The binder covers a largely helical face of a HEAT repeat domain-containing protein from a Planctomycetaceae bacterium. This surface mixes small hydrophobic side chains and aromatic rings with charged groups, many of them arginines.

Target sequence: MKIKAREAAERGLDDKSASVRIALARALCHLEHPEKALPVLINELKTGNQWERLQAAIVLDEIDEQARPVLEQMRVGLEFQEGFNARGKYRVRVMNRALNQLEGTNRTVQ

The starting design is a 64-residue minibinder: DDDDDDDDESKIIKEILKVQYKRVVKSIEKLIEYFPDDDDDNKDDIIFLKEKKQQQKKYIEKLN

In silico complex, binder last:
């Protein structure tokens, strides 16, 4: 079962749908195989729409120590976007919590 | 046997998606808790999140 799930998730990391890519990357992390998943999550955090970036941020926060190899890249999740970026407030808060946990800090964000 | 050809991988992917959508629903519920209705800027976020929560629940139902 786990080997079949890992293989299925790895094949789906290039799916057309960002939500599917994020879901399968999360599954790989929970199977203890984050190596291929982390680049996918970071790419969605950088290039996704606001909903996709939030979903990627939620996964990166959830997996905690597994995200340490991409800690510096996660900082892109702290960037505010001007305009209709109200939904970015939660992405920034989730990323701040994740980074605080990894770095042992207590920084606050607005 | 009729539906077995695409069974294992398709079932695995459906379960992964269902788990993810359920966790997104829980995350949205926590987001709404963090954004109370005491700020005009938060009202748009709450409306957006409620719409996404309903959308995730529909996706879950399609996979059942």
């Amino acid at each position: 079962m786990k080997i079949k799930a890992r293989e299925a998730a790895e094949r789906g990391l290039d799916d057309k749908s960002a939500s599917v890519r994020i879901a399968l990357a999360r599954a790989l992390c929970h199977l203890e195989h984050p190596e291929k998943a982390l680049p996918v999550l970071i790419n969605e955090l950088k290039t996704g729409n606001q909903w996709e970036r939030l979903q990627a941020a939620i996964v990166l926060d959830e997996i905690d120590e597994q995200a340490r190899p991409v800690l510096e890249q996660m900082r892109v999740g702290l960037e505010f976007q001007e305009g209709f970026n109200a939904r970015g407030k939660y992405r920034v808060r989730v990323m701040n919590r994740a980074l605080n946990q990894l770095e042992g800090t207590n920084r606050t964000v607005q | 046997d009729d539906d077995d050809d695409d069974d294992d991988e398709s079932k695995i992917i459906k379960e992964i998606l269902k788990v993810q959508y359920k966790r997104v629903v829980k995350s949205i519920e926590k987001l709404i808790e963090y954004f109370p209705d005491d700020d005009d800027d938060n009202k748009d976020d709450i409306i957006f999140l409620k719409e996404k929560k309903q959308q995730q629940k529909k996706y879950i139902e399609k996979l059942n």

All structures and binding outcomes here are computed, so experiments might tell a different story. Each round makes one swap in the parent, the best design so far. At the start, binder helix 1 runs from target Lys4 across Leu24 to Trp51 and Tyr90, while helix 2 lies against Trp51 and the region around Arg87.

## Round 1: D8S

Binder Asp8, in helix 1, forms a salt bridge with target Lys4. With serine in its place, predicted affinity is essentially unchanged, and the parent stays. Ser8 makes no steady contact, and the bridge from binder Asp41 to target Lys89 also disappears. These charge pairs seem to contribute little, as is common for bridges exposed to water.

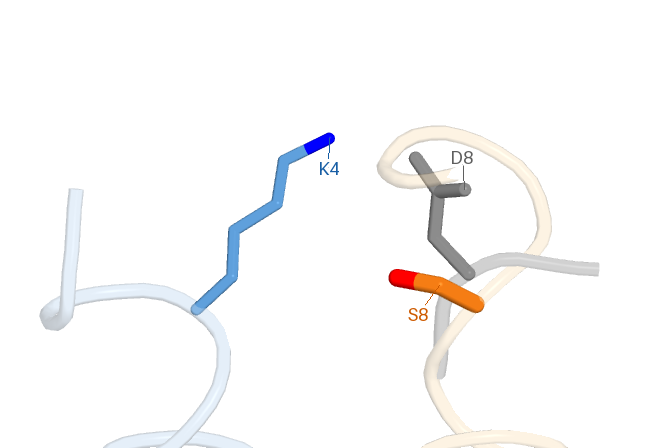
D8S beside target Lys4, with the old side chain gray, the new one orange and target residues blue. Only one of the repeated predictions is pictured each time, with dashes for its possible hydrogen bonds; the description keeps to bonds found in a majority of the models.

## Round 2: E9D

Binder Glu9 packs against target Ala8 and pairs with Arg11. The shorter aspartate comes out level in the prediction and is not adopted. It retains both contacts, suggesting that either acid can reach, although binder Ile13 and Asp45 lose their packing on target Ala8 and Ala86, respectively.

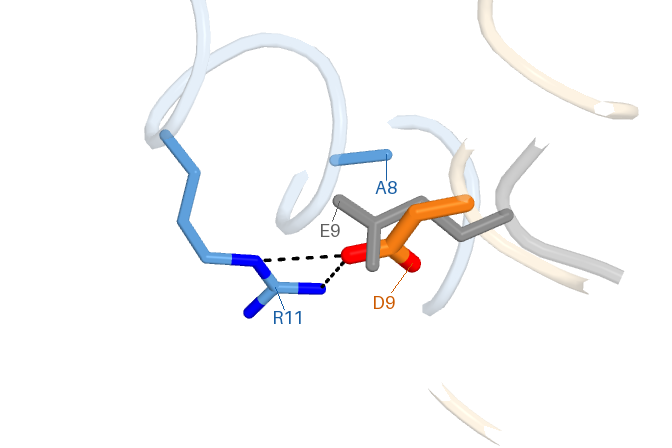
E9D with target Ala8 and Arg11.

## Round 3: F48W

In helix 2, Phe48 rests on target Trp51 and Arg87. Tryptophan is predicted to improve binding, and this design becomes the parent. Trp48 keeps both partners and adds target Gln50 and Leu54, while binder Arg23 gains packing against target Glu62. The larger ring probably covers surface that phenylalanine leaves open.

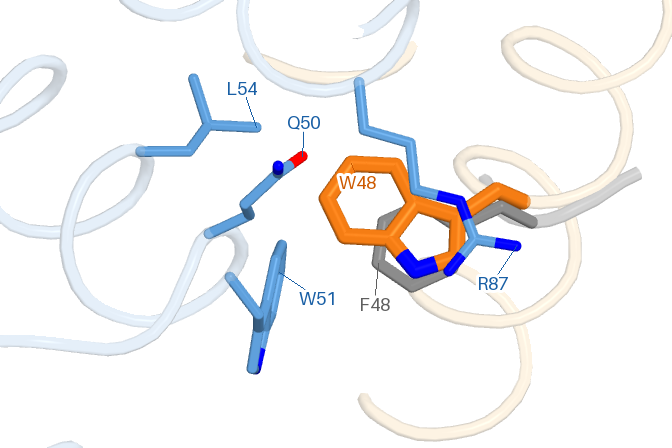
F48W among target Gln50, Trp51, Leu54 and Arg87.

## Round 4: F35L

Phe35, in the loop between the binder's helices, lies against target Tyr90 and Arg93. Leucine comes out far behind in the prediction, with no reliable placement of the binder. A flat ring can pack against both tyrosine and arginine, and a branched aliphatic group may be a poor substitute.

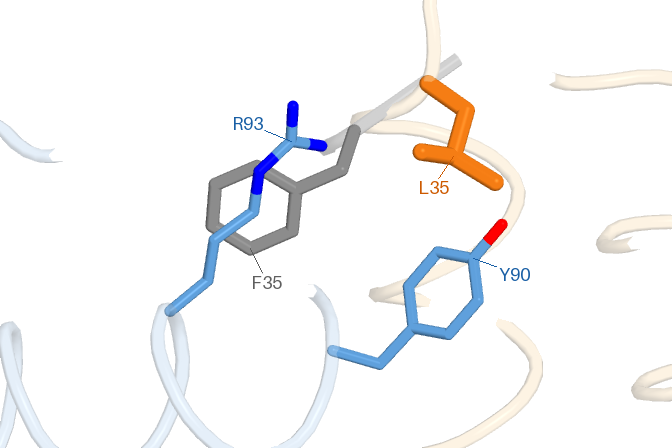
F35L near target Tyr90 and Arg93.

## Round 5: K52F

Lys52, in helix 2, lies along target Trp51. Predicted affinity is much lower with phenylalanine, and the complex has no trustworthy arrangement. Lysine offers an indole ring both a flexible hydrocarbon chain and a positive charge, so losing either could matter.

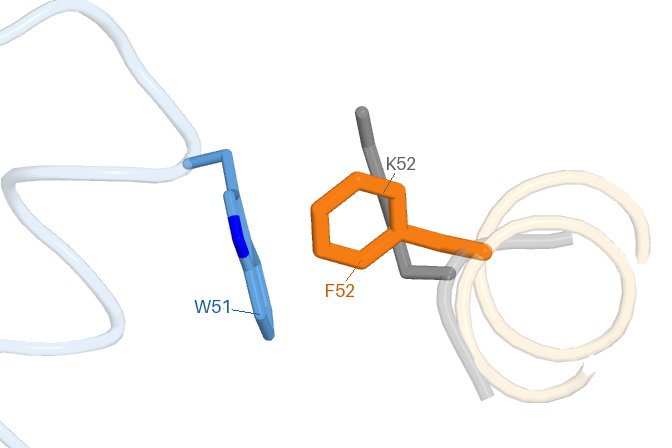
K52F next to target Trp51.

## Round 6: I16V

Binder Ile16 packs on target Leu24 and Ala27 from helix 1. Trimming it to valine is predicted to impair binding severely, leaving the binder's position uncertain. Valine is only one carbon smaller, which suggests that this hydrophobic patch needs the full reach of isoleucine.

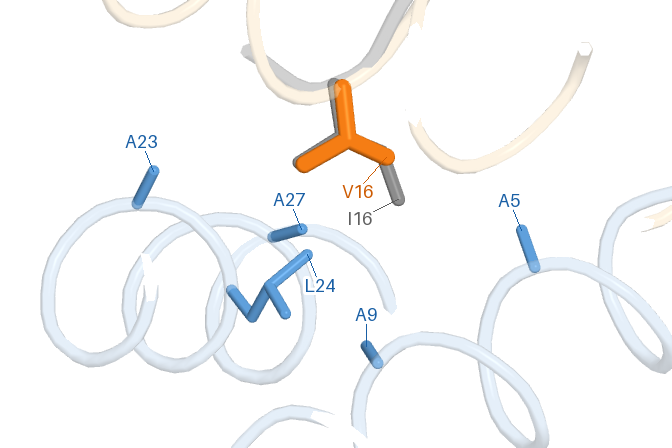
I16V with target Ala5, Ala9, Ala23, Leu24 and Ala27.

## Round 7: L17H

The neighboring binder residue, Leu17, touches target Val20. Histidine falls far behind the parent in the prediction and yields no convincing complex. Its polar ring would find no hydrogen-bond partner in a valine side chain and probably fails to replace leucine's packing.

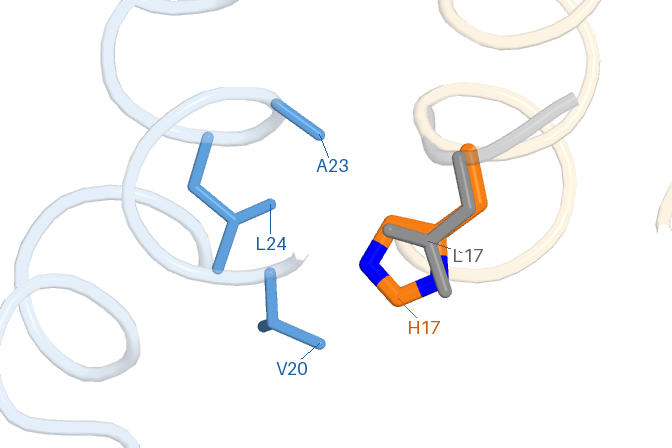
L17H near target Val20, Ala23 and Leu24.

## Round 8: L17G

Here glycine replaces the same leucine, removing the side chain that meets target Val20. Predicted affinity again drops sharply, without a dependable binding mode. Glycine also tends to destabilize helices, but the simplest reading of both swaps is that this spot needs hydrophobic bulk.

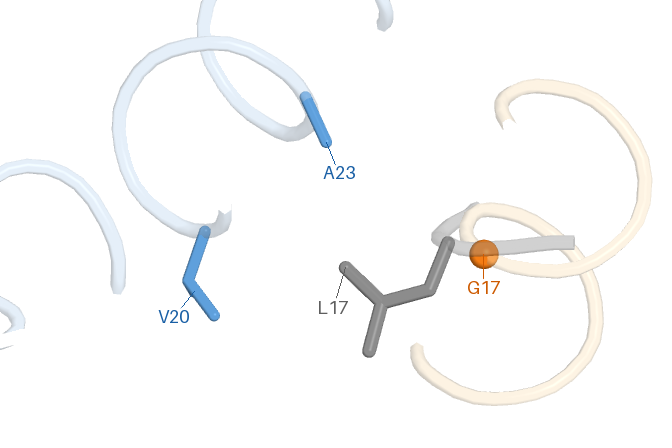
L17G near target Val20 and Ala23.

## Round 9: F35M

Methionine now replaces the loop phenylalanine that contacts target Tyr90 and Arg93. The swap is predicted to impair binding greatly, and the binder cannot be placed with confidence. Since neither flexible methionine nor branched leucine serves, the aromatic ring itself is probably what counts.

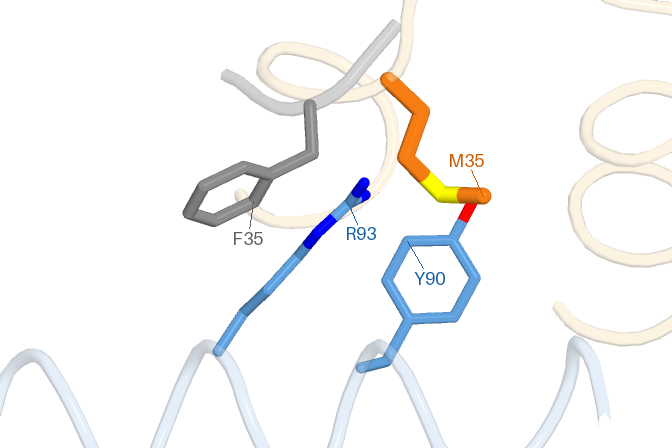
F35M, laid onto the parent's pose, with target Tyr90 and Arg93.

## Round 10: K52I

Isoleucine takes the place of binder Lys52 against target Trp51. It comes out far behind in the prediction, with the docking unresolved. Like phenylalanine, it is uncharged and less flexible than lysine, so hydrophobicity alone appears insufficient.

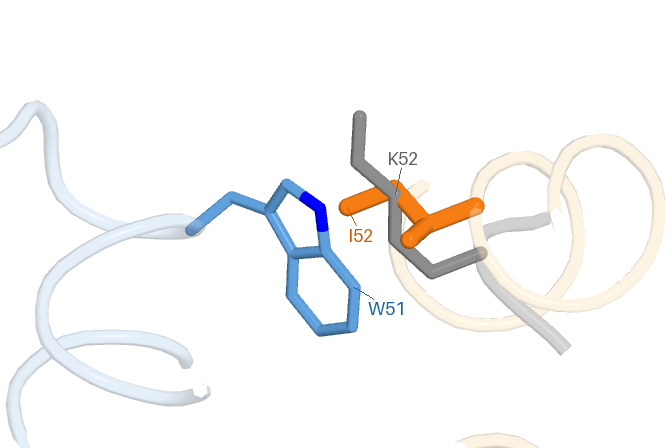
K52I next to target Trp51.

## Round 11: L49A

In the current parent, Leu49 of helix 2 packs on target Tyr90. Alanine gives a much lower predicted affinity and no credible bound arrangement. A lone methyl group may leave a gap against the tyrosine, or weaken packing between the binder's own helices.

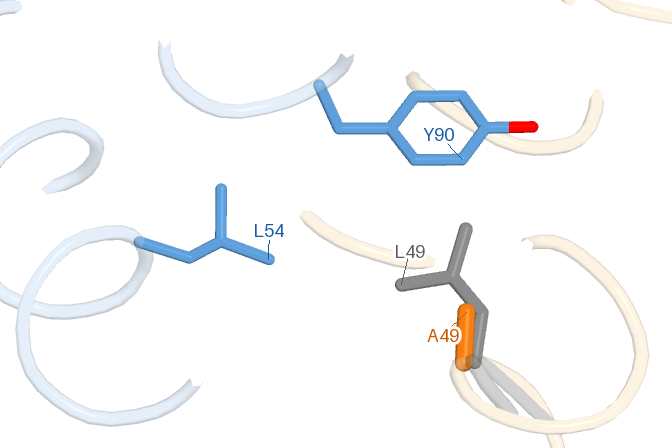
L49A, overlaid on the parent's pose, with target Leu54 and Tyr90.

## Round 12: I28W

Ile28 meets target Trp51 from helix 1. With tryptophan here, the design comes out far behind in the prediction and finds no reliable fit. Binder residues 24, 48 and 52 already surround the same target ring, so there may be no room for another large side chain.

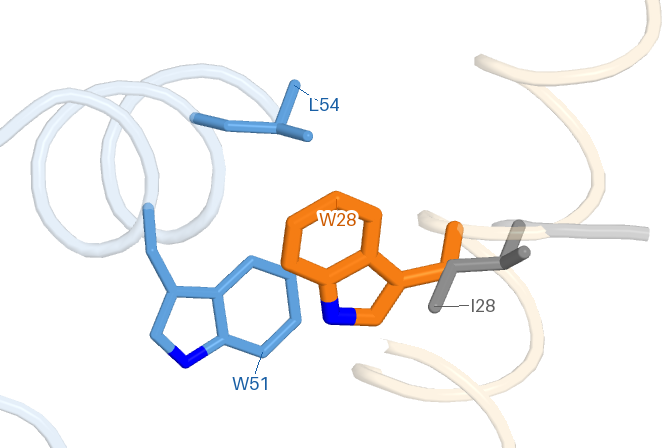
I28W, placed on the parent's pose, with target Trp51 and Leu54.

## Round 13: I12M

Binder Ile12 sits against target Lys4 and Ala5. Methionine is predicted to impair binding, so the parent stays. Met12 keeps both partners and reaches target Met1. Binder Asp5 takes over the Lys4 bridge from Asp8, and Gln20 gains a hydrogen bond to target Arg26, but Ile13 loses target Leu24. The longer side chain may shift the helix and loosen its hydrophobic packing.

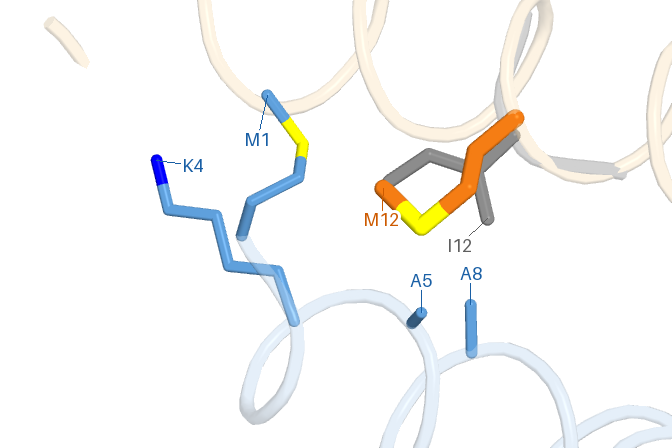
I12M with target Met1, Lys4, Ala5 and Ala8.

## Round 14: Q20I

Gln20, midway along helix 1, packs on target Ala23. Predicted affinity is far lower with isoleucine, and no well-defined complex emerges. The alanine contact alone does not explain this; branching near the backbone may crowd the site, or the polar amide may be useful near target Arg26.

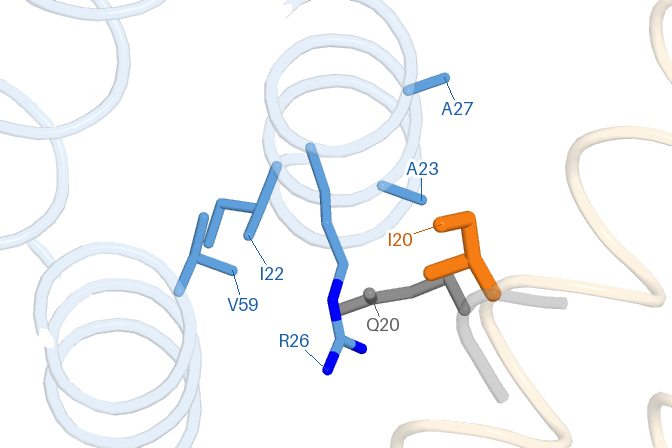
Q20I among target Ile22, Ala23, Arg26, Ala27 and Val59.

## Round 15: I13M

Binder Ile13 spans target Ala8 and Leu24. The methionine variant comes out behind in the prediction and is set aside. Met13 touches the same residues, and binder Gln20 gains a hydrogen bond to target Arg26, so the contacts do not explain the loss. Holding a more flexible side chain in place may be the cost.

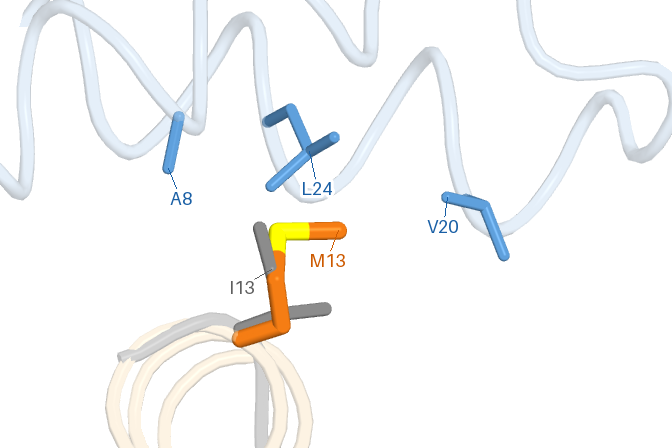
I13M with target Ala8, Val20 and Leu24.

## Round 16: K52Y

Tyrosine replaces binder Lys52 at its contact with target Trp51. This is predicted to impair binding heavily, and the binder's placement is again doubtful. Adding a hydroxyl to the ring does not help. All three replacements lack lysine's charge and slender shape, and these rounds cannot separate the two properties.

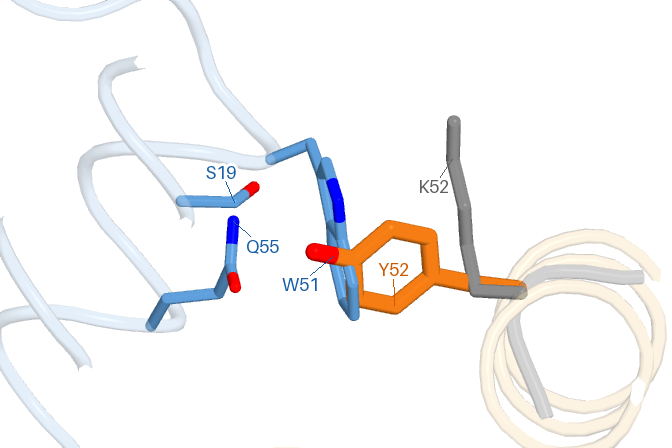
K52Y, superposed on the parent's pose, with target Ser19, Trp51 and Gln55.

## Round 17: S27R

Ser27 makes a small contact from helix 1 with target Ile58. Arginine comes out ahead in the prediction and joins F48W in the new parent. Arg27 keeps Ile58, packs on target Val94 and forms a salt bridge with target Asp61. Its long reach apparently outweighs any repulsion from nearby target Arg97.

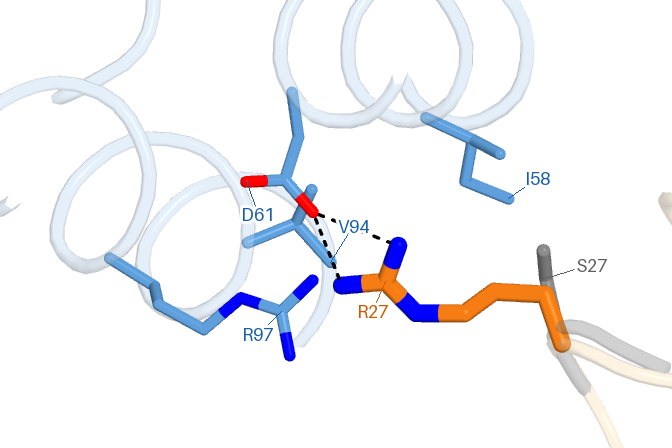
S27R with target Ile58, Asp61, Val94 and Arg97.

## Round 18: D45F

In this parent, Asp45 of helix 2 packs on target Ala86, Lys89 and Tyr90, hydrogen-bonds to the Arg87 backbone and forms a salt bridge with Lys89. Predicted affinity is much higher with phenylalanine, and the swap is carried forward. Phe45 gives up the polar bonds and packs on Ala86, Arg87 and Tyr90. Burying a ring here probably costs less than stripping water from a carboxylate.

Helix 1 adjusts too. Binder Leu17 gains target Leu24, and Gln20 gains packing on target Arg26 and Ala27. Meanwhile, binder Ile16, Arg23 and Arg27 lose their respective contacts with target Ala27, Glu62 and Asp61.

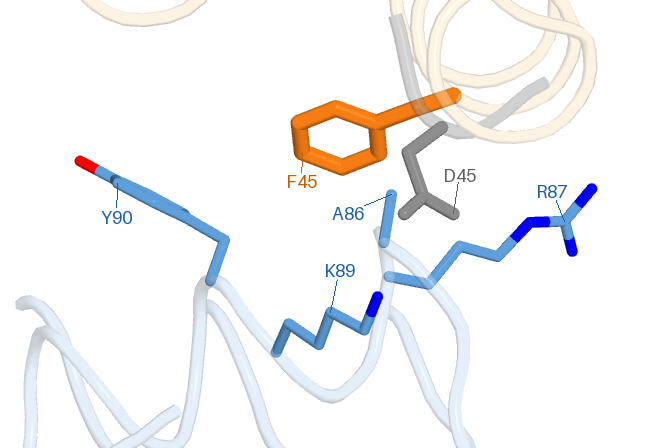
D45F with target Ala86, Arg87, Lys89 and Tyr90.

## Round 19: V24L

Binder Val24 packs on target Trp51. Leucine is predicted to impair binding, and the parent is retained. Despite its greater size, Leu24 in the binder only grazes target Trp51 and Gln55. Valine's branch near the backbone probably meets the ring more snugly.

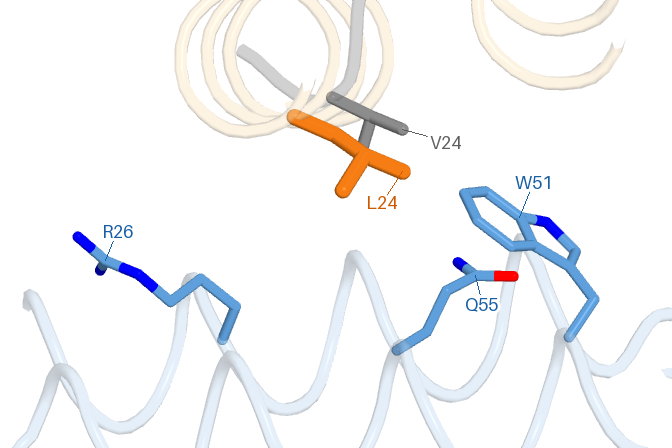
V24L with target Arg26, Trp51 and Gln55.

## What the target wants

The best design comes from round 18 and carries F48W, S27R and D45F. It has a confidently modelled interface and comes out far ahead of the starting design in the prediction.

Its sequence: DDDDDDDDESKIIKEILKVQYKRVVKRIEKLIEYFPDDDDDNKDFIIWLKEKKQQQKKYIEKLN

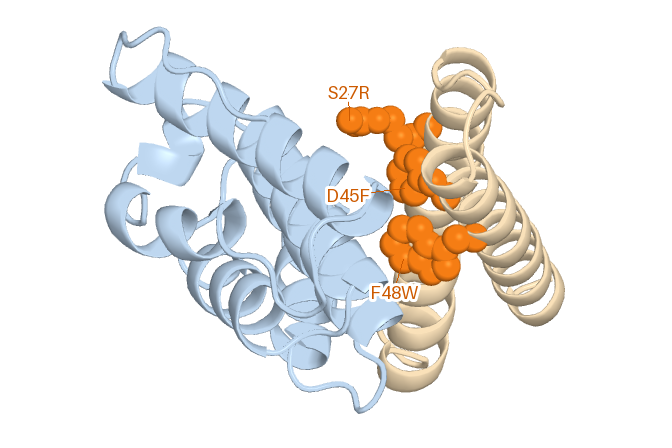
The final complex, with the target pale blue, the binder pale orange and the changed side chains as orange spheres.

The predictions favor closely fitted aliphatic side chains along binder helix 1: isoleucine at 12, 13 and 16 and leucine at 17, covering the patch around target Ala5, Ala8, Val20 and Leu24. Around target Trp51, they favor binder Val24, Ile28 and Lys52, together with the broad ring of Trp48. Near target Tyr90, they favor phenylalanine at 35 and 45 and leucine at 49. Binder position 20 does better with glutamine than isoleucine, and 27 suits a long arginine, which in the best design packs on target Ile58 and hydrogen-bonds to Tyr90.

The changes to avoid, by these predictions, are shrinking binder residues 16, 17 or 49, putting a polar ring at 17, enlarging 24 or 28, using methionine at 12 or 13, removing the ring at 35, and making 52 hydrophobic. The acids at 8 and 9 are more forgiving, and at 45 aromatic packing is favored over a salt bridge.